Researcher: The surface this antibody Fv covers on its target, aldehyde dehydrogenase, is mostly loops, with some strand and helix alongside.

Target sequence: MALFKVKARDGSVSLLVRARCITCARETAVNTYTAKETLLWRDPNLSSVEVIHNPSTTLHEPNGKRCVLERTEYEV

Starting design: VH: QVQLQQPGAELVKPGTSMKLSCKASGYDFLLFNMHWVKQRPGQGLEWIGMISVVTDTTKYNENFKSKATLTVDKSSSTAYMQFSSLTSEDSAVYYCVRRLYQDEYGNGPLAYWGQGTTLTVSS VL: DIVLTQSPASLAVSLGQRATISCRASESVYAYGENYMHWYQQKPGQPPKLLIFRASTLQSGIPVRFSGSGSRTDFTLTINPVEADDVATYYCHQSGQGPRTFGSGTKLEIK

Co-folded model of the target and the binder:
Amino acid sequence: MALFKVKARDGSVSLLVRARCITCARETAVNTYTAKETLLWRDPNLSSVEVIHNPSTTLHEPNGKRCVLERTEYEV
Amino acid sequence: QVQLQQPGAELVKPGTSMKLSCKASGYDFLLFNMHWVKQRPGQGLEWIGMISVVTDTTKYNENFKSKATLTVDKSSSTAYMQFSSLTSEDSAVYYCVRRLYQDEYGNGPLAYWGQGTTLTVSS
Amino acid sequence: DIVLTQSPASLAVSLGQRATISCRASESVYAYGENYMHWYQQKPGQPPKLLIFRASTLQSGIPVRFSGSGSRTDFTLTINPVEADDVATYYCHQSGQGPRTFGSGTKLEIK
């Protein structure tokens, strides 16, 4: 498993996701936020995904389950 | 060319509700939040809040939470601000405004302003 | 909420001279390596116009006679030389901490 930063391109929200691949990271985000955000996380024109190459966070568990680890909502 | 179109003026009676519109053009409406700013005559500027177009989530200045409701219509590229129960203190110019950009932390300066709607609340 | 205190409230400057406008924040607007202080010009009947963002970055299309400086809580807008077109009210605006707030304004006149 790796860590991914999944970001809304409008700057409103970002996710830290543990997954195996970019497509898996998006699927994890979509499956976590099914109410209003399915379009956002599915569409690469609306959100971006980047791998975190050198994760130093205690949340990095290479053998852990895929999940959304953090959600940050921006206020300005 | 980014444009935010607002009605120029609205005259309303106290105690009514009102919905101000802001029609966006010249950019992808889903890629930017919409902000709203109040300016009373001879007074400064007050940030009311913002709405994410793609998620419909809102952030409000606490001073405006009970006064204003922000919404969007994605199909018409239009943002709205609805007032509850207007008073004379609500008489002001209201701007919709878009950020120039957003950085890695969702932050950026307000840059593209509508012409403003002058709201007059008078009996 | 971060209170922005501008000084002076108004000033009169001769054509060709330097105008200096100060903005002091009640708390630091520094976050993530950036000073989130911005400057606007507003003329009667018009919306605010962005001049300077992130303390010192000049917006596209703004003359180089406008400049910004400062960090954390103390910021300055400088207009040098002042021209007749600069008659306006100037506002500082912070986005370092929500809610976004604006200064009370500085009215510039030509004497």

Where do the two meet?

Modeller: The heavy-chain loops touch the target around Asp10, Glu37, Leu40, Leu46 and its final residue, Val76, which light Arg100 also reaches. Numbering is sequential along each chain, not an antibody scheme. All the structures and binding effects here are computed, and none is measured. Each design is compared with the baseline, the best so far.

Researcher: Would heavy S52R + heavy N107G be a stronger or weaker candidate?

Modeller: Much weaker, the predictions say. Heavy Ser52, in CDR-H2, hydrogen-bonds to target Asp10; arginine reaches Ser12 and the Tyr74 backbone instead. Glycine at heavy 107 gives up most of the contact with target Val76. New CDR-H3 contacts apparently cannot compensate.

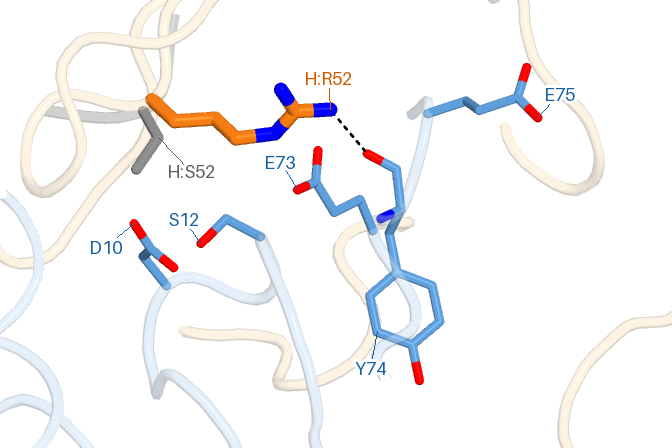
Heavy S52R near target Asp10, Ser12 and Tyr74, with the old side chain gray, the new one orange and target residues blue. The close-ups each come from a single predicted structure, whose polar contacts are dashed; only those that persist from model to model count as bonds in the text.

Researcher: Does heavy L31H + light S95M enhance affinity over the baseline?

Modeller: No, predicted affinity is greatly diminished. Heavy Leu31 rests against target Leu46, and light Ser95 grazes Val76. Polar histidine may suit the leucine pairing poorly, but the variant has no reliable placement to inspect.

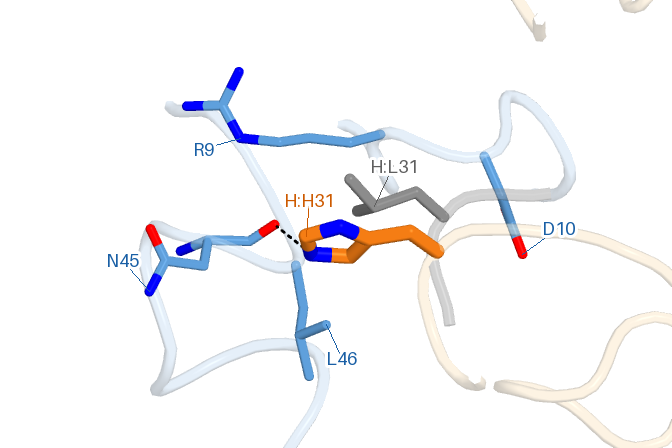
Heavy L31H near target Arg9, Asp10 and Leu46.

Researcher: Verdict on heavy L30R + heavy N33R?

Modeller: Beneficial, as modelled, and this becomes the baseline. Both lie in CDR-H1. Heavy Arg30 keeps leucine's contact with target Leu46. Heavy Asn33 only skims target Asp10 and Ser12, whereas arginine lies against Ser12 and hydrogen-bonds to the Gly11 and Tyr74 backbones. Bridging those two loops plausibly helps, though neither change appears alone.

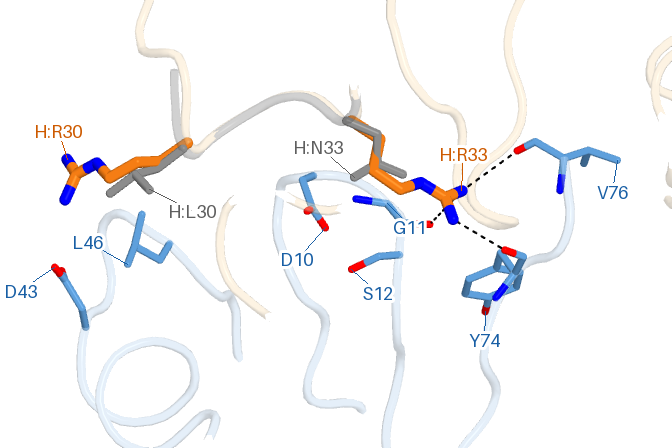
Heavy N33R and L30R near target Gly11, Ser12, Leu46 and Tyr74.

Researcher: I'm worried heavy S52Y + heavy T55H might wreck binding. Should I be?

Modeller: Yes, binding is predicted to worsen sharply. Heavy Tyr52 trades the bond to target Asp10 for contacts with Ser12 and the Tyr74 backbone. Heavy His55 leaves threonine's partner, target Glu37, for Lys36 and a hydrogen bond to Ser12. Heavy Arg33 loses its Ser12 contact, so the rings may be crowding it.

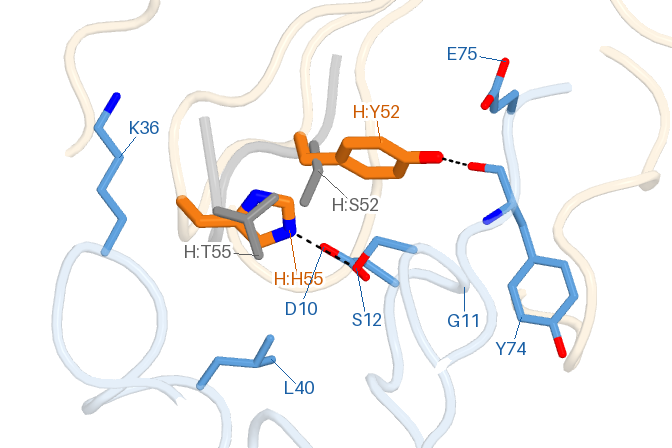
Heavy T55H and S52Y near target Asp10, Ser12, Lys36 and Tyr74.

Researcher: Is heavy T55Y + heavy N107D stronger or weaker?

Modeller: Far weaker, it seems from the model. Heavy Tyr55 keeps target Glu37 and adds Lys36, but heavy Leu31 loses Leu46. Heavy Asp107 touches target Val76 as asparagine does, yet brings negative charge to an already acidic stretch, which may be unfavorable.

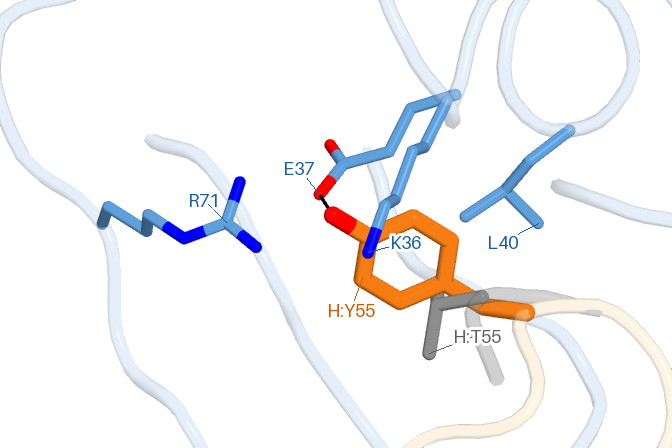
Heavy T55Y near target Lys36 and Glu37.

Researcher: Does heavy L31F + heavy T55I show enhanced affinity?

Modeller: No, computed affinity drops steeply. Heavy Phe31 keeps target Leu46 and adds Asn45, while heavy Ile55 keeps Glu37 and adds Leu40. These extra contacts do not explain the decline.

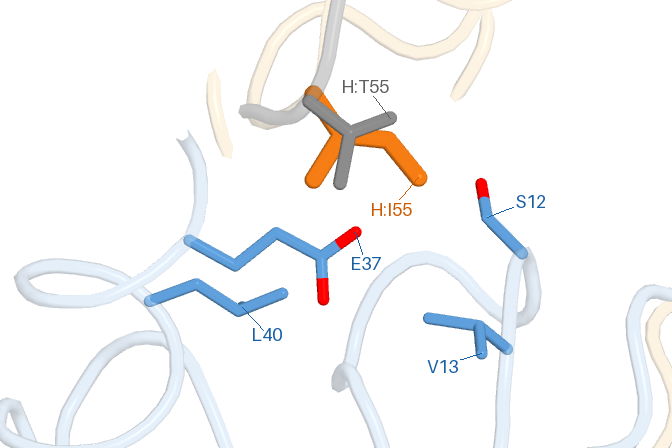
Heavy T55I near target Glu37 and Leu40.

Researcher: Verdict on heavy T55Q + light S95R?

Modeller: Strongly detrimental in the prediction. Longer side chains replace heavy Thr55, against target Glu37, and light Ser95, at the fringe of Val76. They may not fit, but no dependable complex emerges to show why.

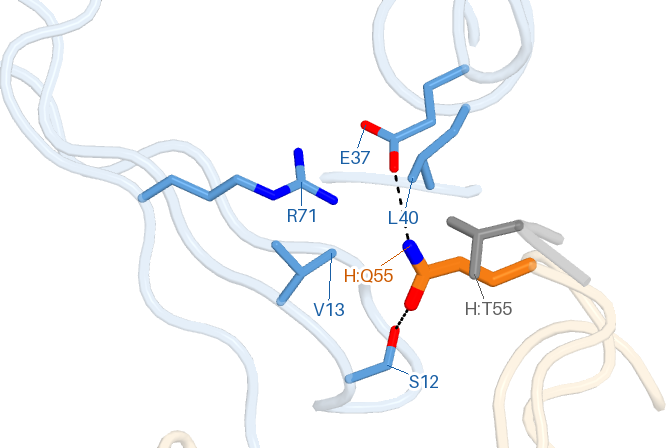
Heavy T55Q near target Glu37, Leu40 and Arg71.

Researcher: Should I worry about heavy S52T + light S95L?

Modeller: Yes, expected binding is much worse. Threonine keeps a hydroxyl at heavy 52 but loses the bond to target Asp10, perhaps because its methyl group alters the geometry. Light Leu95 finds no lasting partner in place of serine's faint Val76 contact. Heavy Arg99 and Gln102 also lose their bonds to the target's Asp10 and Arg9 backbones.

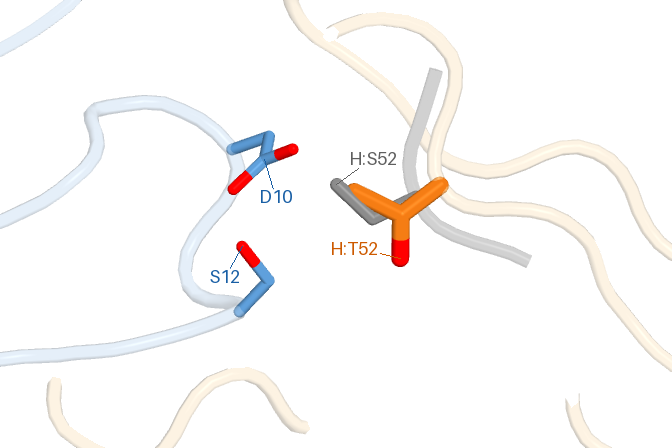
Heavy S52T near target Asp10 and Ser12.

Researcher: Would heavy T55N + heavy K59V be stronger or weaker?

Modeller: Stronger, by prediction, so both changes join the baseline. Heavy Asn55 keeps threonine's contact with target Glu37 and adds a hydrogen bond, its short amide being a suitable donor for a carboxylate. Heavy Val59 still touches target Glu75 but gives up lysine's salt bridges to Glu73 and Glu75. Those appear dispensable here, though the credit cannot be divided.

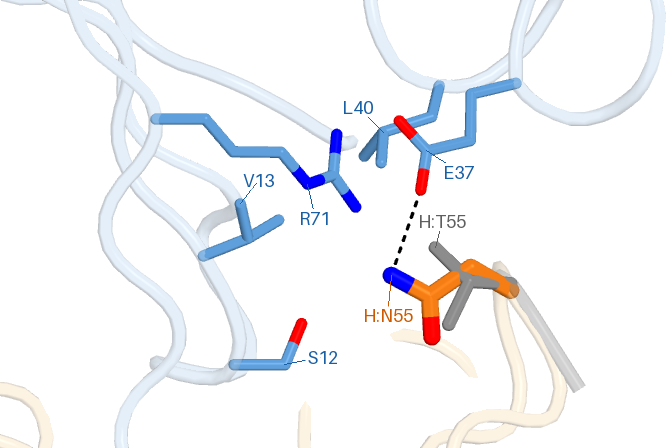
Heavy T55N near target Ser12, Glu37 and Leu40.

Researcher: Does light G98A + light R100K enhance affinity?

Modeller: No, modelled affinity is comparable, and the baseline stays. In this baseline, both CDR-L3 positions only brush the end of the target chain. Light Ala98 now meets target Glu75, and light Lys100 lies against Val76 and bonds to its backbone. These conservative swaps seem tolerated without adding anything overall.

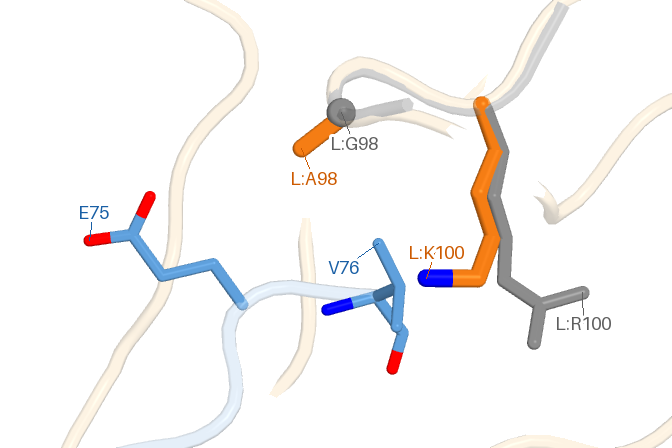
Light R100K and G98A near target Glu75 and Val76.

Researcher: Verdict on heavy S52L + heavy V54K?

Modeller: Highly detrimental, as computed. Leucine cannot make heavy Ser52's hydrogen bond to target Asp10, and lysine puts a charge where heavy Val54 nestles against Leu40 and Leu46. Both are plausible costs, but the variant's placement is too uncertain to confirm either.

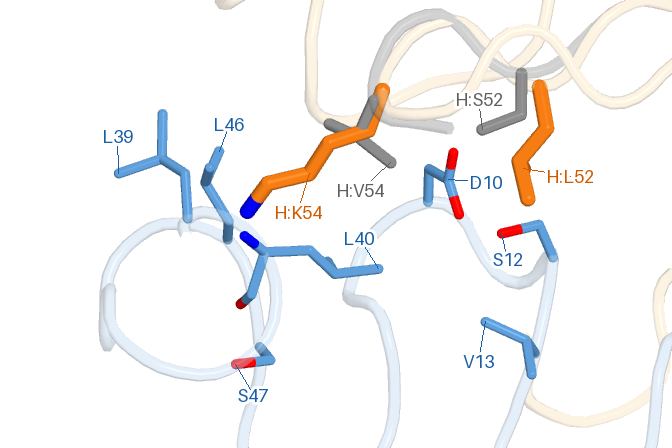
Heavy V54K and S52L laid onto the earlier design's pose, near target Asp10, Leu40 and Leu46.

Researcher: Might heavy R33K + heavy G106S wreck binding?

Modeller: Yes, predicted binding falls a long way, and the antibody sits differently. Heavy Arg33 links the target's Gly11 and Tyr74 backbones; lysine instead bonds to the Leu69 backbone and pairs with Glu70. Heavy 106 goes from skimming target Gly11, Tyr74 and Val76 to bonding with His60 and Glu70. Lysine may be unable to replace arginine's branched set of donors, or serine may disturb CDR-H3.

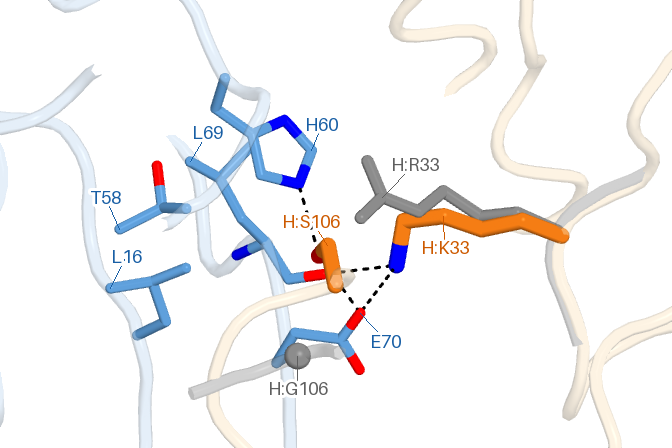
Heavy R33K and G106S near target His60, Leu69 and Glu70, with the old binder laid onto the new pose.

Researcher: Heavy L31F + heavy Q102D: stronger or weaker?

Modeller: Considerably weaker in the model. Heavy Phe31 keeps target Leu46 but swaps Arg9 for Asn45. Heavy Gln102 bonds to the target's Arg9 backbone and lies along Asp10 and Gly11; aspartate holds none of these, perhaps being too short and repelled by Asp10. Heavy Glu104 also ends up near the like charge of target Glu50.

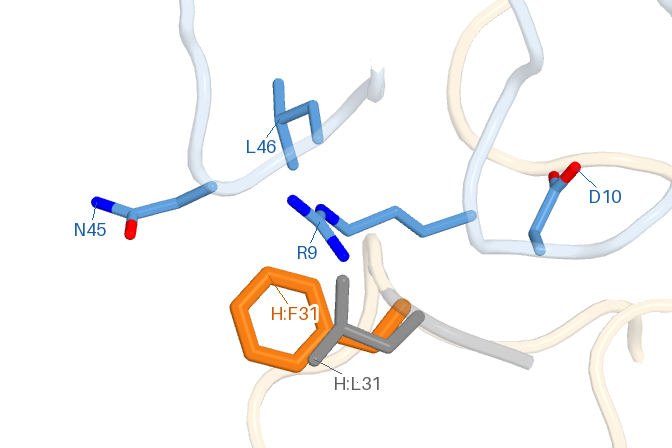
Heavy L31F near target Arg9, Asn45 and Leu46.

Researcher: Is affinity enhanced with heavy Q102R + heavy E104A?

Modeller: No, it is predicted to be severely diminished, with no trustworthy pose. Heavy Glu104 bonds to target Lys7 through its backbone, which alanine could in principle preserve. Losing heavy Gln102's fit along target Arg9 to Gly11 is a possible cause, as is the added positive charge near Lys7 and Arg9.

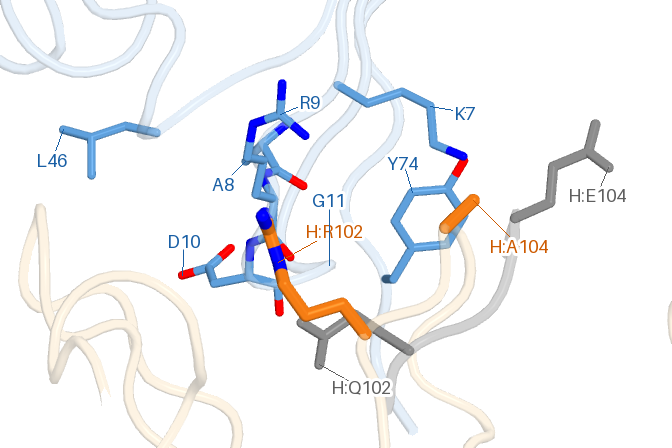
Heavy Q102R and E104A laid onto the earlier design's pose, near target Lys7, Arg9 and Asp10.

Researcher: Verdict on heavy M50I + light R100F?

Modeller: Very detrimental, by the predictions. Heavy Met50 reaches target Glu75 and Val76, but the shorter, branched isoleucine holds neither steadily. Light Phe100 touches Val76 more than arginine does, yet heavy Arg99 loses its bond there, and heavy Arg33 exchanges the Tyr74 backbone for those of Asp10 and Val76. The rearranged grip is apparently poorer.

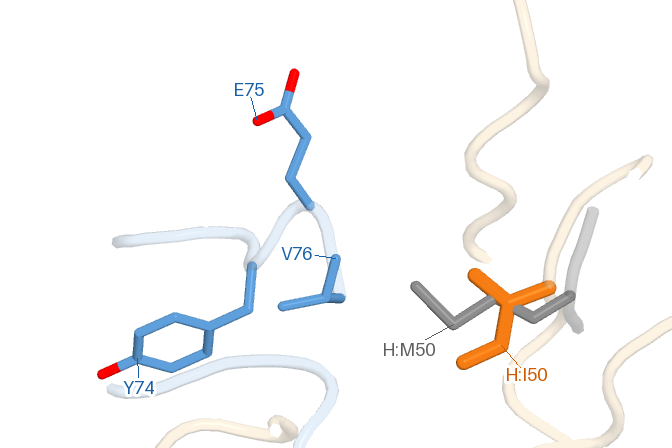
Heavy M50I near target Tyr74, Glu75 and Val76.

Researcher: I'm worried about heavy F32S + light G98P. Should I be?

Modeller: Yes, computed binding is far worse, and the complex cannot be placed with confidence. Heavy Phe32 hardly reaches target Asp10, and light Gly98 only grazes Glu75 and Val76, so direct contacts explain little. Removing the ring or adding a rigid proline may distort the loops.

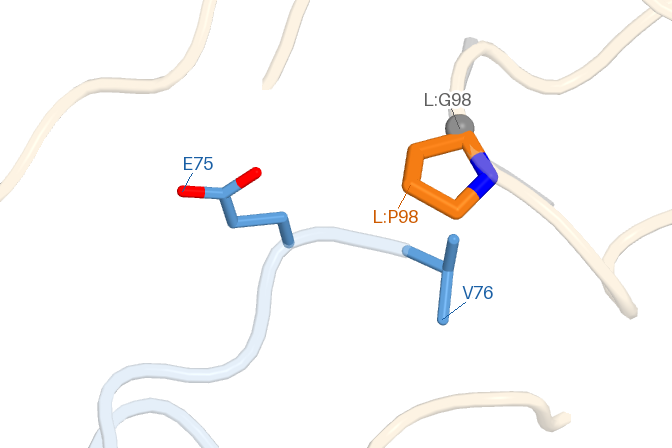
Light G98P laid onto the earlier design's pose, near target Glu75 and Val76.

Researcher: Which design is best overall?

Modeller: The one carrying heavy L30R + N33R + T55N + K59V. Its interface is confidently modelled, and it is predicted to bind far better than the start.

Final design: VH: QVQLQQPGAELVKPGTSMKLSCKASGYDFRLFRMHWVKQRPGQGLEWIGMISVVNDTTVYNENFKSKATLTVDKSSSTAYMQFSSLTSEDSAVYYCVRRLYQDEYGNGPLAYWGQGTTLTVSS VL: DIVLTQSPASLAVSLGQRATISCRASESVYAYGENYMHWYQQKPGQPPKLLIFRASTLQSGIPVRFSGSGSRTDFTLTINPVEADDVATYYCHQSGQGPRTFGSGTKLEIK

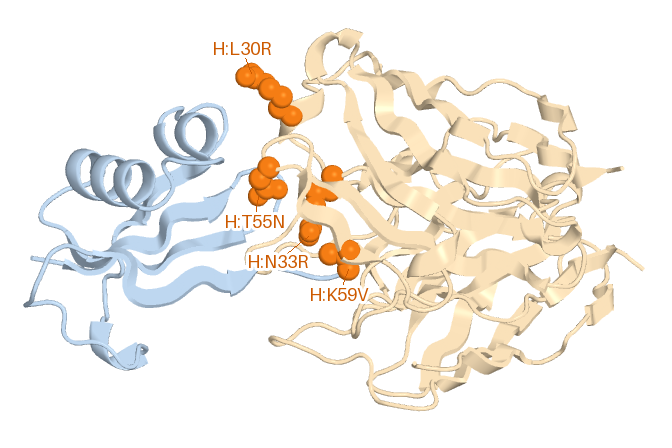
The whole final complex, with the target pale blue, the binder pale orange and side chains that differ from the start as orange spheres.

Researcher: So what does this target want from a binder?

Modeller: The predictions favor well-placed hydrogen bonds to its loops: arginine at heavy 33 spanning the target's Gly11 and Tyr74 backbones, a small serine at heavy 52 for Asp10, glutamine at heavy 102 for the Arg9 backbone, and arginine at heavy 99 for the Val76 backbone. Heavy 55 does best with a short amide against target Glu37.

They also favor modest nonpolar side chains, with heavy Leu31 and Val54 on the target's Leu40 and Leu46 patch, and heavy Met50 and Val59 along the end of its chain. Heavy Arg30 and Asn107 add contacts with target Leu46 and Val76.

They disfavor rings at heavy 31 and 55, anything larger at heavy 52 or light 95, and aspartate at heavy 102 or 107. Every change comes paired with another, so these preferences are inferences, and extra contacts alone are a poor guide to predicted binding.